Minibinder variants against the exodeoxyribonuclease 7 small subunit

The target was the small subunit of exodeoxyribonuclease 7.

Target sequence: MTENATSTDMNTPATSLTDKERELIAQMPYEEARDKLIQAVQALETGGLNLDQSMRQWEIGEALAKRAQGLLNDVRAKLDQAQAEQAANEATAGTQSNLD

Starting binder sequence: SPEKDRAIGDALTRALKLAETAKETGNKDMQKFSVRALQALINMVENPALLRIVVRVGKILAEVPLTREQAKKLIAKAYRILAQ

Modelled complex:
Amino acid sequence: MTENATSTDMNTPATSLTDKERELIAQMPYEEARDKLIQAVQALETGGLNLDQSMRQWEIGEALAKRAQGLLNDVRAKLDQAQAEQAANEATAGTQSNLD
Amino acid sequence: SPEKDRAIGDALTRALKLAETAKETGNKDMQKFSVRALQALINMVENPALLRIVVRVGKILAEVPLTREQAKKLIAKAYRILAQ
């Protein structure tokens, strides 16, 4: 007759993103990461979330912010590299025209 | 609760680093998220020692024009709670 309905459930997440969520965010394009970050901001601002839900939105938002900024950093690095190569090509061309 | 205090403290420590990055990079979406996250986190703080981290994050965000006014309000809120 006795029920043991309160046995420990070890699947209850504390605060973490799942491995699937981390993988999805890691592959996310910039505009999607930015839009979802804006949604996380709105969810936190609206309220009505319990502690676990708020901490989860924080975790999601942090990961999205890092992803979006990382993508902007990648683009900036590629532009800097392309500009450096262009400047080097122009300098080399000028040097070649000044033969001894 | 000690578990809640630890979770909020860890989040505030990461929020400090995120705010530093948001200021350094000028990323406005990251800046908006940082100030809203700080606003949500301060409402969950039960341990007054954690409000000192809130003030540190708030001071970084107060140096950012986009978030300056809200960051100043959050710093003031933290000091009002500490004075109780």
């Amino acid at each position: 007759m006795t029920e043991n309905a309160t046995s420990t459930d070890m699947n209850t997440p504390a605060t973490s993103l799942t491995d699937k969520e981390r993988e999805l965010i890691a592959q996310m394009p910039y505009e999607e990461a930015r839009d979802k970050l804006i949604q996380a901001v709105q969810a936190l601002e609206t309220g009505g979330l319990n502690l676990d839900q708020s901490m989860r939105q924080w975790e999601i938002g942090e990961a999205l912010a890092k992803r979006a900024q990382g993508l902007l950093n990648d683009v900036r690095a590629k532009l800097d590299q392309a500009q450096a190569e262009q400047a080097a090509n122009e300098a080399t061309a000028g040097t070649q025209s000044n033969l001894d | 609760s000690p578990e809640k205090d630890r979770a909020i403290g860890d989040a505030l420590t990461r929020a400090l680093k995120l705010a530093e990055t948001a200021k350094e990079t000028g990323n406005k979406d990251m800046q908006k998220f940082s100030v809203r996250a700080l606003q949500a986190l301060i409402n969950m703080v039960e341990n007054p020692a954690l409000l000192r981290i809130v003030v540190r994050v708030g001071k970084i965000l107060a140096e950012v024009p986009l978030t300056r006014e809200q960051a100043k309000k959050l710093i003031a809120k933290a000091y009002r709670i500490l004075a109780q």

Every structure and every change in binding described here was predicted by computation, and none was measured.

The first step changed aspartate 29 to alanine and phenylalanine 33 to methionine in the starting binder. Asp29 had touched target Arg34, while Phe33 had lain against target Leu37, Val41, Trp58, Gly61 and Glu62. The sequence containing both mutations was predicted to bind more loosely, so the starting binder remained the template, meaning the best design so far. The variant could not be placed reliably on the target. Losing a broad aromatic contact was a plausible cause, although the two mutations were not separated.

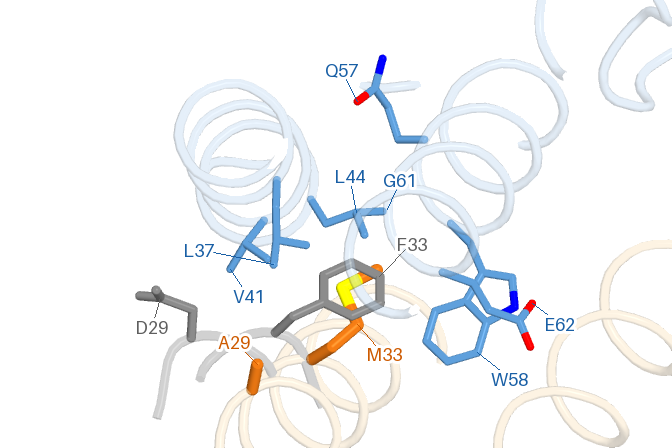
Phenylalanine 33 to methionine and aspartate 29 to alanine, with old side chains gray, new ones orange, and target residues including Leu37, Val41 and Trp58 blue. Dashes in these pictures mark polar contacts in a single prediction; the discussion ignores those that don't recur across predictions.

The second step changed arginine 14 to tyrosine in the binder's first helix and alanine 37 to isoleucine in its second. Both original residues had touched target Trp58, and Arg14 had formed salt bridges with target Glu59 and Glu62. The variant's predicted affinity sank below that of the template. No dependable model of the complex emerged, leaving open whether the tyrosine, crowding by the isoleucine, or both were responsible.

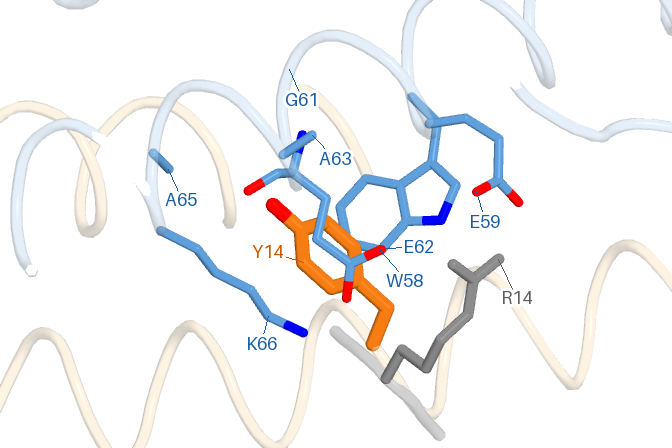
Arginine 14 to tyrosine, overlaid on the template's pose near target Trp58, Glu59 and Glu62.

The third step combined arginine 14 to tryptophan with phenylalanine 33 to serine, replacing two binder residues that had both rested on target Trp58 and Glu62. With these mutations, the complex was expected to be less stable, and the template stayed as it was. The variant's position on the target was uncertain. A small polar serine probably could not cover the surface that Phe33 had occupied, though the bulky tryptophan may also have interfered.

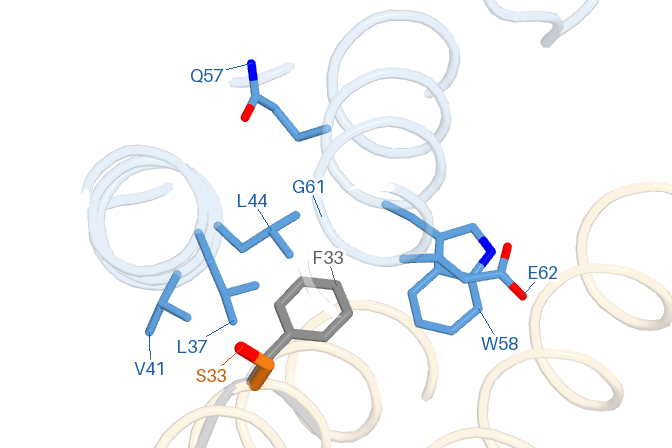
Phenylalanine 33 to serine, overlaid on the template's pose near target Leu37, Val41 and Trp58.

The fourth step changed isoleucine 8 to leucine and arginine 36 to alanine. Ile8, in the first helix, had only grazed target Leu51 and Met55. Arg36, in the second, had leaned on target Val41 and formed a salt bridge with target Glu45. The direction of predicted binding was steeply upward, and this variant became the template.

Leu8 settled against target Leu51, while Ala36 hardly reached the target. Binder Phe33 gained contact with target Leu44, and binder Met44 with target Asn50. Removing the long arginine may have let the helices seat more closely, and leucine may have fitted its site better, but neither mutation could be credited alone.

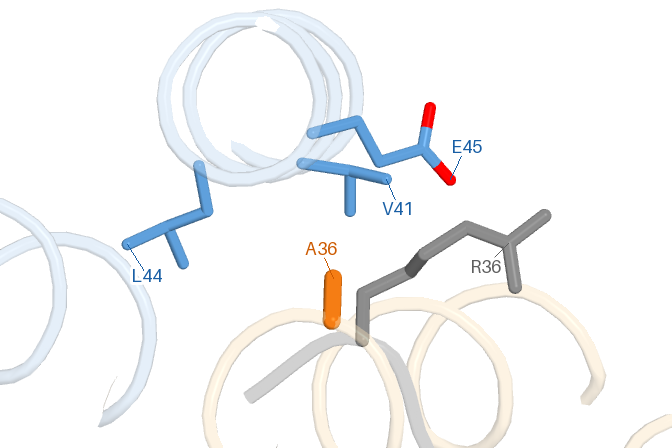
Arginine 36 to alanine, beside target Val41, Leu44 and Glu45.

The fifth step made the mutation of arginine 14 to tyrosine by itself, replacing the salt-bridge partner of target Glu59 and Glu62. The resulting sequence was predicted to bind far more loosely and was set aside. It gave no trustworthy bound structure. Either the lost charge or a poor fit of the large ring beside the target's glutamates could have contributed, and this step could not distinguish them.

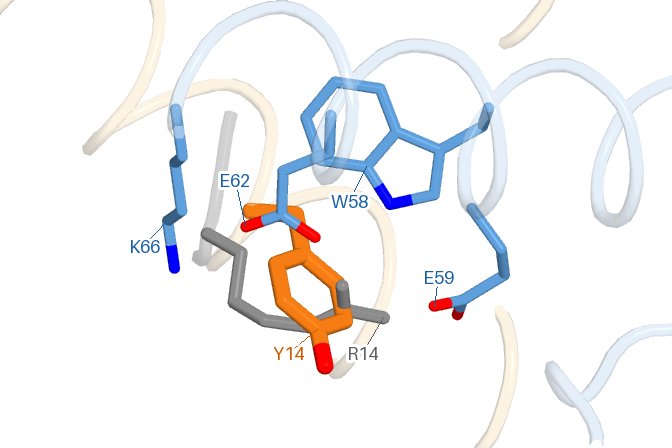
Arginine 14 to tyrosine, superimposed on the template's pose with target Trp58, Glu59, Glu62 and Lys66.

The sixth step changed glutamine 70 to lysine in the binder's fourth helix, where the glutamine had made no lasting contact with the target. The variant's computed affinity rose above that of the template, and the mutation was carried forward. Lys70 formed a salt bridge with target Glu45, the former partner of binder Arg36, and another appeared between binder Asp29 and target Arg34. The lysine may have helped by offering Glu45 a positive charge without restoring bulk at position 36.

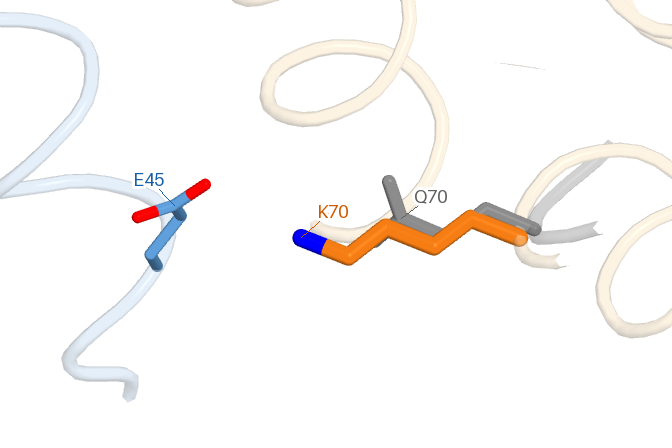
Glutamine 70 to lysine, with target Glu45.

The seventh step changed methionine 44 to phenylalanine and leucine 74 to valine. Met44, in the second helix, had touched target Asn50, Leu51 and Ser54, where a loop met a helix. Leu74, in the fourth, had no regular partner on the target. Once the binder acquired both mutations, the modelled complex was more stable, and both entered the template.

Phe44 lay against target Asn50 and Leu51, while binder Arg14 lost contact with target Trp58 and binder Asp29 lost its salt bridge. The contacts alone did not explain the gain. A rigid ring may have suited this edge of the site, but an indirect effect of Val74 remained possible.

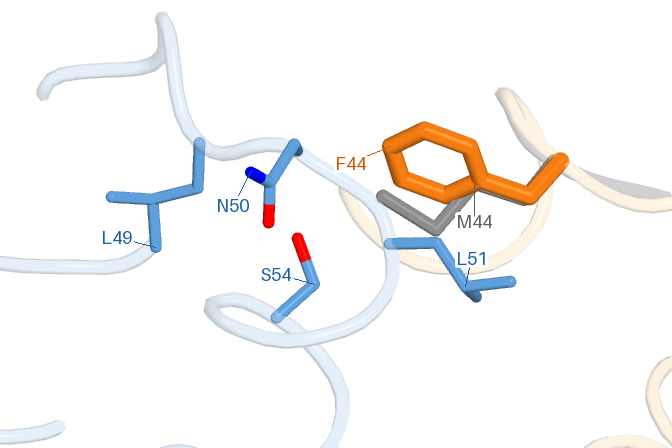
Methionine 44 to phenylalanine, beside target Leu49, Asn50, Leu51 and Ser54.

The eighth step changed alanine 49 to aspartate in the binder's third helix, at a position with no persistent target contact. Predicted binding showed no clear movement in either direction, and the template kept its alanine. The aspartate found no partner either, which probably explained why the added charge mattered so little.

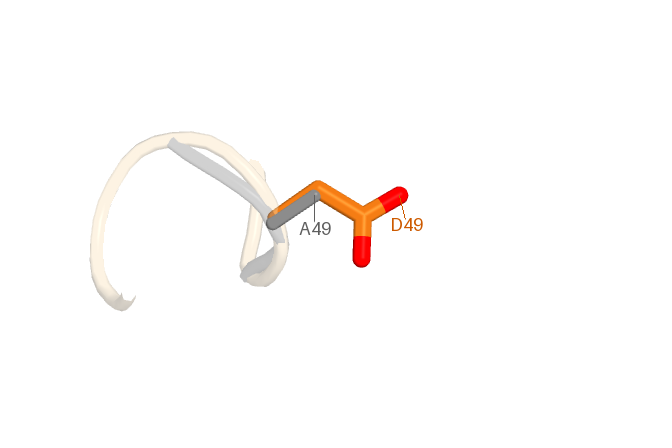
Alanine 49 to aspartate, with no target residue near enough to be drawn.

The ninth step changed threonine 25 to valine in the first helix, where the threonine had rested against target Gln69. The sequence containing valine was predicted to bind about as tightly as the template and was not adopted. Val25 made the same contact. Because the two side chains have similar shapes, the result suggested that the hydroxyl group added little here.

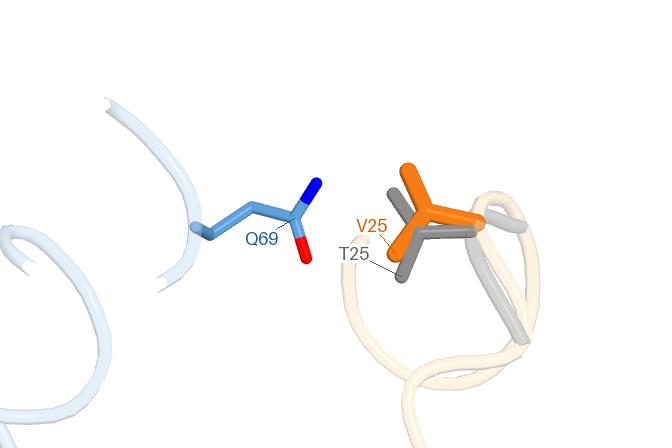
Threonine 25 to valine, next to target Gln69.

The tenth step changed lysine 70 to alanine, removing the side chain that had paired with target Glu45. The variant's predicted affinity stayed roughly level with that of the template, which retained Lys70. Ala70 made no sustained contact with the target. The salt bridge thus appeared dispensable in this template, a reason for caution in attributing the sixth step's gain to that bridge alone.

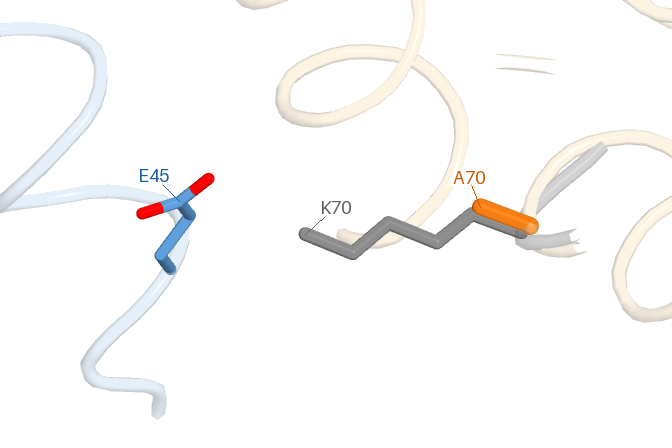
Lysine 70 to alanine, with target Glu45.

The eleventh step changed arginine 14 to lysine and phenylalanine 33 to tyrosine. Arg14 had bridged target Glu59 and Glu62, and Phe33 had occupied the largely nonpolar patch around target Leu37, Val41, Leu44 and Trp58. Given these mutations, the complex was expected to be much less stable, and neither was kept.

Lys14 touched target Trp58 and Glu62 but formed no salt bridge. Tyr33 stayed in the patch and made hydrogen bonds to the backbone of target Gln57 and Trp58. Those bonds may not have repaid the cost of stripping water from its hydroxyl group, although the lysine's share of the loss was unknown.

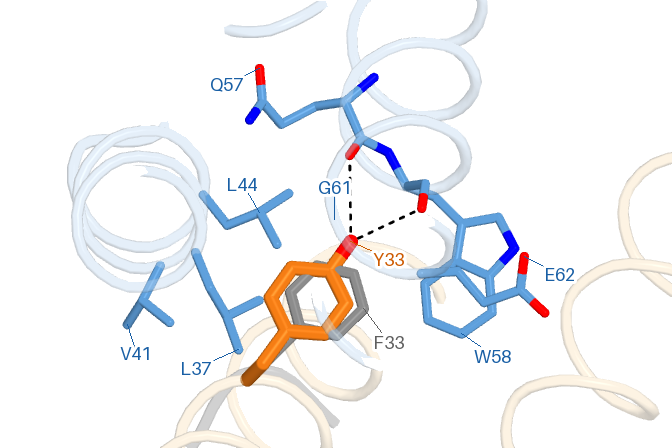
Phenylalanine 33 to tyrosine, among target Leu37, Val41, Leu44, Gln57 and Trp58.

The twelfth step changed arginine 14 to histidine, again replacing the partner of target Glu59 and Glu62. Predicted binding moved neither clearly up nor down, and Arg14 remained in the template. His14 only brushed target Trp58 and Glu62, while binder Asp29 regained its salt bridge to target Arg34. The bridges at position 14 therefore seemed inessential, and the earlier penalty for tyrosine more likely reflected its size or shape than the missing charge.

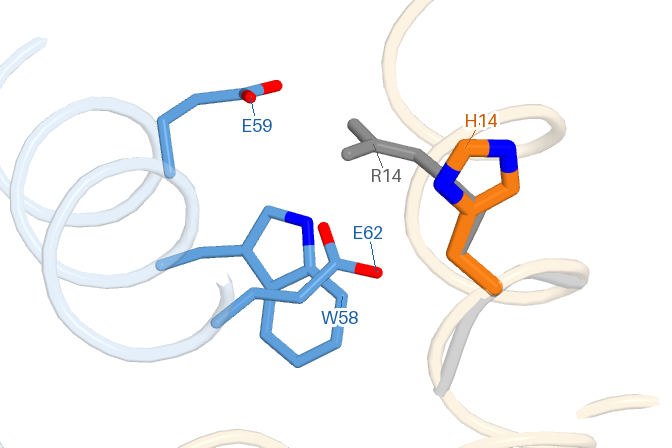
Arginine 14 to histidine, near target Trp58, Glu59 and Glu62.

The thirteenth step changed phenylalanine 33 to valine and lysine 70 to arginine. Phe33 had spanned the target's nonpolar patch, and Lys70 had paired with target Glu45. The sequence containing both mutations was computed to bind more loosely and was dropped. Arg70 preserved the salt bridge, but Val33 fell short of target Leu44 and Glu62, and binder Ala11 lost contact with target Trp58. Reduced coverage at position 33 was the likelier cause, apparently outweighing new contacts of binder Asp29 with target Arg34 and binder Leu41 with target Met55.

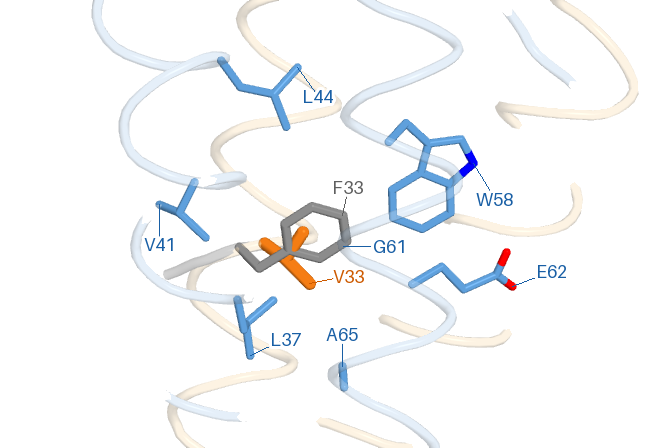
Phenylalanine 33 to valine, among target Leu37, Val41, Leu44, Trp58 and Glu62.

The fourteenth step changed leucine 18 to tryptophan in the first helix and lysine 32 to isoleucine in the second. Leu18 had sat against target Trp58, while Lys32 had scarcely reached target Val41. The variant's modelled affinity fell far below that of the template, and both mutations were discarded.

Trp18 extended from target Trp58 to Glu62, Ala65 and Lys66, with a hydrogen bond to Glu62, and Ile32 met target Val41. However, binder Thr25 lost its contact with target Gln69, as did binder Met30 with target Ala65. The large indole may have wedged this end of the interface apart, though its effect was not isolated.

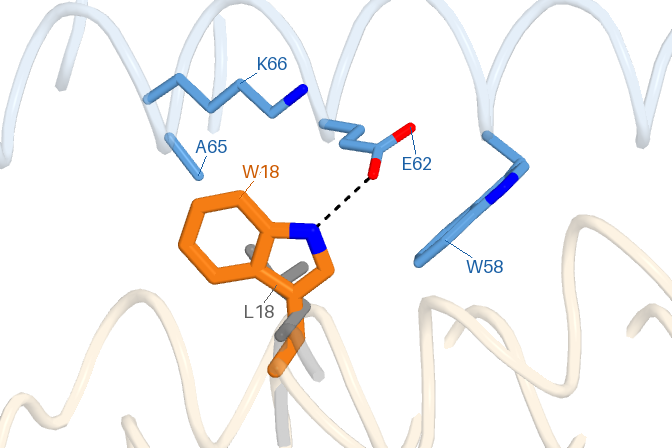
Leucine 18 to tryptophan, beside target Trp58, Glu62, Ala65 and Lys66.

The fifteenth step changed alanine 36 to threonine, where the alanine had made only glancing contact with target Val41, Leu44 and Glu45. On balance, predicted binding shifted in neither direction, and the template was unchanged. Thr36 pressed more fully against those residues, and binder Lys32 gained contact with target Val41 and a salt bridge to target Glu45. The site seemed to have room for a modest side chain without rewarding the extra contact.

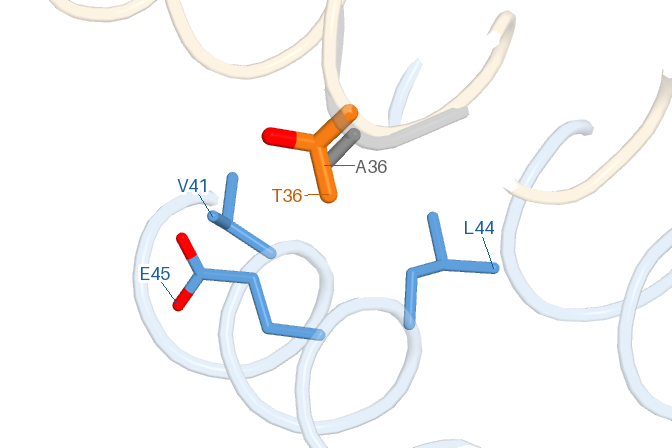
Alanine 36 to threonine, beside target Val41, Leu44 and Glu45.

The sixteenth step changed leucine 8 to methionine and phenylalanine 44 to methionine. Both original residues had touched target Leu51, and Phe44 had also touched target Asn50. The direction of predicted binding was downward, so Leu8 and Phe44 were retained. Met8 shifted to target Met55, while Met44 contacted target Asn50, Leu51 and Ser54. Two flexible side chains may have held the region around Leu51 less firmly. This agreed with the fourth and seventh steps, though again neither position was tested alone.

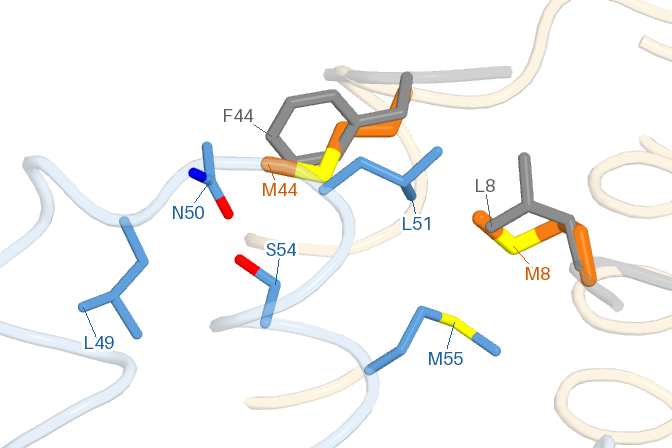
Phenylalanine 44 to methionine and leucine 8 to methionine, around target Asn50, Leu51, Ser54 and Met55.

The seventeenth step combined alanine 7 to lysine with threonine 25 to valine, both in the first helix. Ala7 had skimmed target Met55, and Thr25 had lain against target Gln69. The sequence containing the pair was predicted to bind with essentially unchanged tightness and was not carried forward. Lys7 only lightly touched target Asp9 and Met55, Val25 kept the contact with Gln69, and binder Met30 lost target Ala65. Position 7 was probably too peripheral for the new charge to matter.

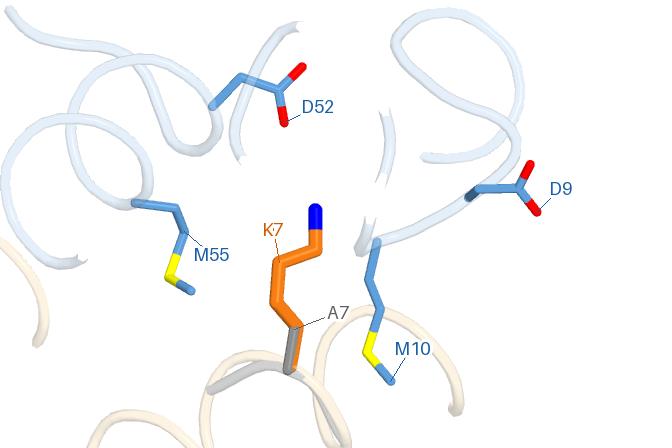
Alanine 7 to lysine, with the template laid onto the variant's pose near target Asp9, Met10, Asp52 and Met55.

The eighteenth step changed phenylalanine 33 to serine by itself. The ring had contacted target Leu37, Val41, Leu44, Trp58, Gly61 and Glu62. The variant's predicted affinity sank far below that of the template, and Phe33 stayed. Ser33 made only faint contact with the patch, and binder Ala11 again parted from target Trp58. This isolated mutation gave the clearest indication that the site depended on a large nonpolar side chain.

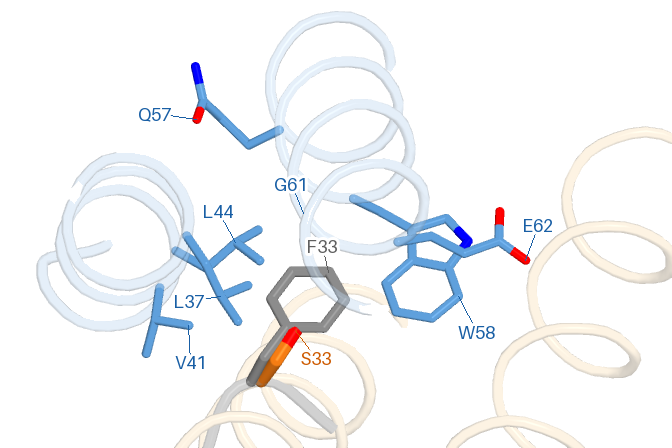
Phenylalanine 33 to serine, among target Leu37, Val41, Leu44, Trp58 and Gly61.

The best design overall was the template established in the seventh step. It carried isoleucine 8 to leucine, arginine 36 to alanine, methionine 44 to phenylalanine, glutamine 70 to lysine and leucine 74 to valine. It was predicted to bind far more tightly than the starting binder, and its interface was modelled with confidence.

Final binder sequence: SPEKDRALGDALTRALKLAETAKETGNKDMQKFSVAALQALINFVENPALLRIVVRVGKILAEVPLTREKAKKVIAKAYRILAQ

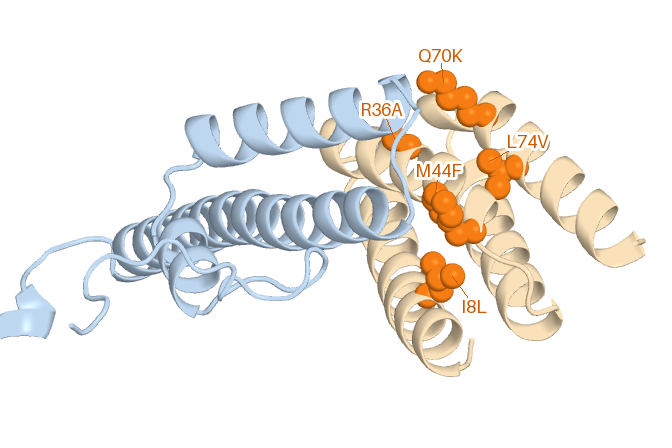
The whole final complex, with the target pale blue, the binder pale orange, and side chains that differ from the start shown as orange spheres.

Against this target, the predictions favored a nonpolar interface centered on binder Phe33, whose ring reached from target Leu37, Val41 and Leu44 across to Trp58. Binder Ala11, Ala15, Leu18 and Ala37 surrounded that tryptophan, and variants that enlarged position 18 or 37 fared worse, though always alongside another mutation. The preferred design also placed leucine at position 8 and phenylalanine at 44 against target Leu51, and kept position 36 small, with alanine and threonine serving about equally.

Charged contacts were more negotiable. Binder Arg14 and Lys70 complemented the target's glutamates, yet histidine at 14 or alanine at 70 left predicted binding about the same. The predictions argued against tyrosine at 14 and serine at 33 and, on the weaker evidence of paired mutations, against methionine, valine or tyrosine at 33. They favored preserving the fit around target Trp58 and Leu51 over adding bulk or hydrogen bonds for the sake of more contact.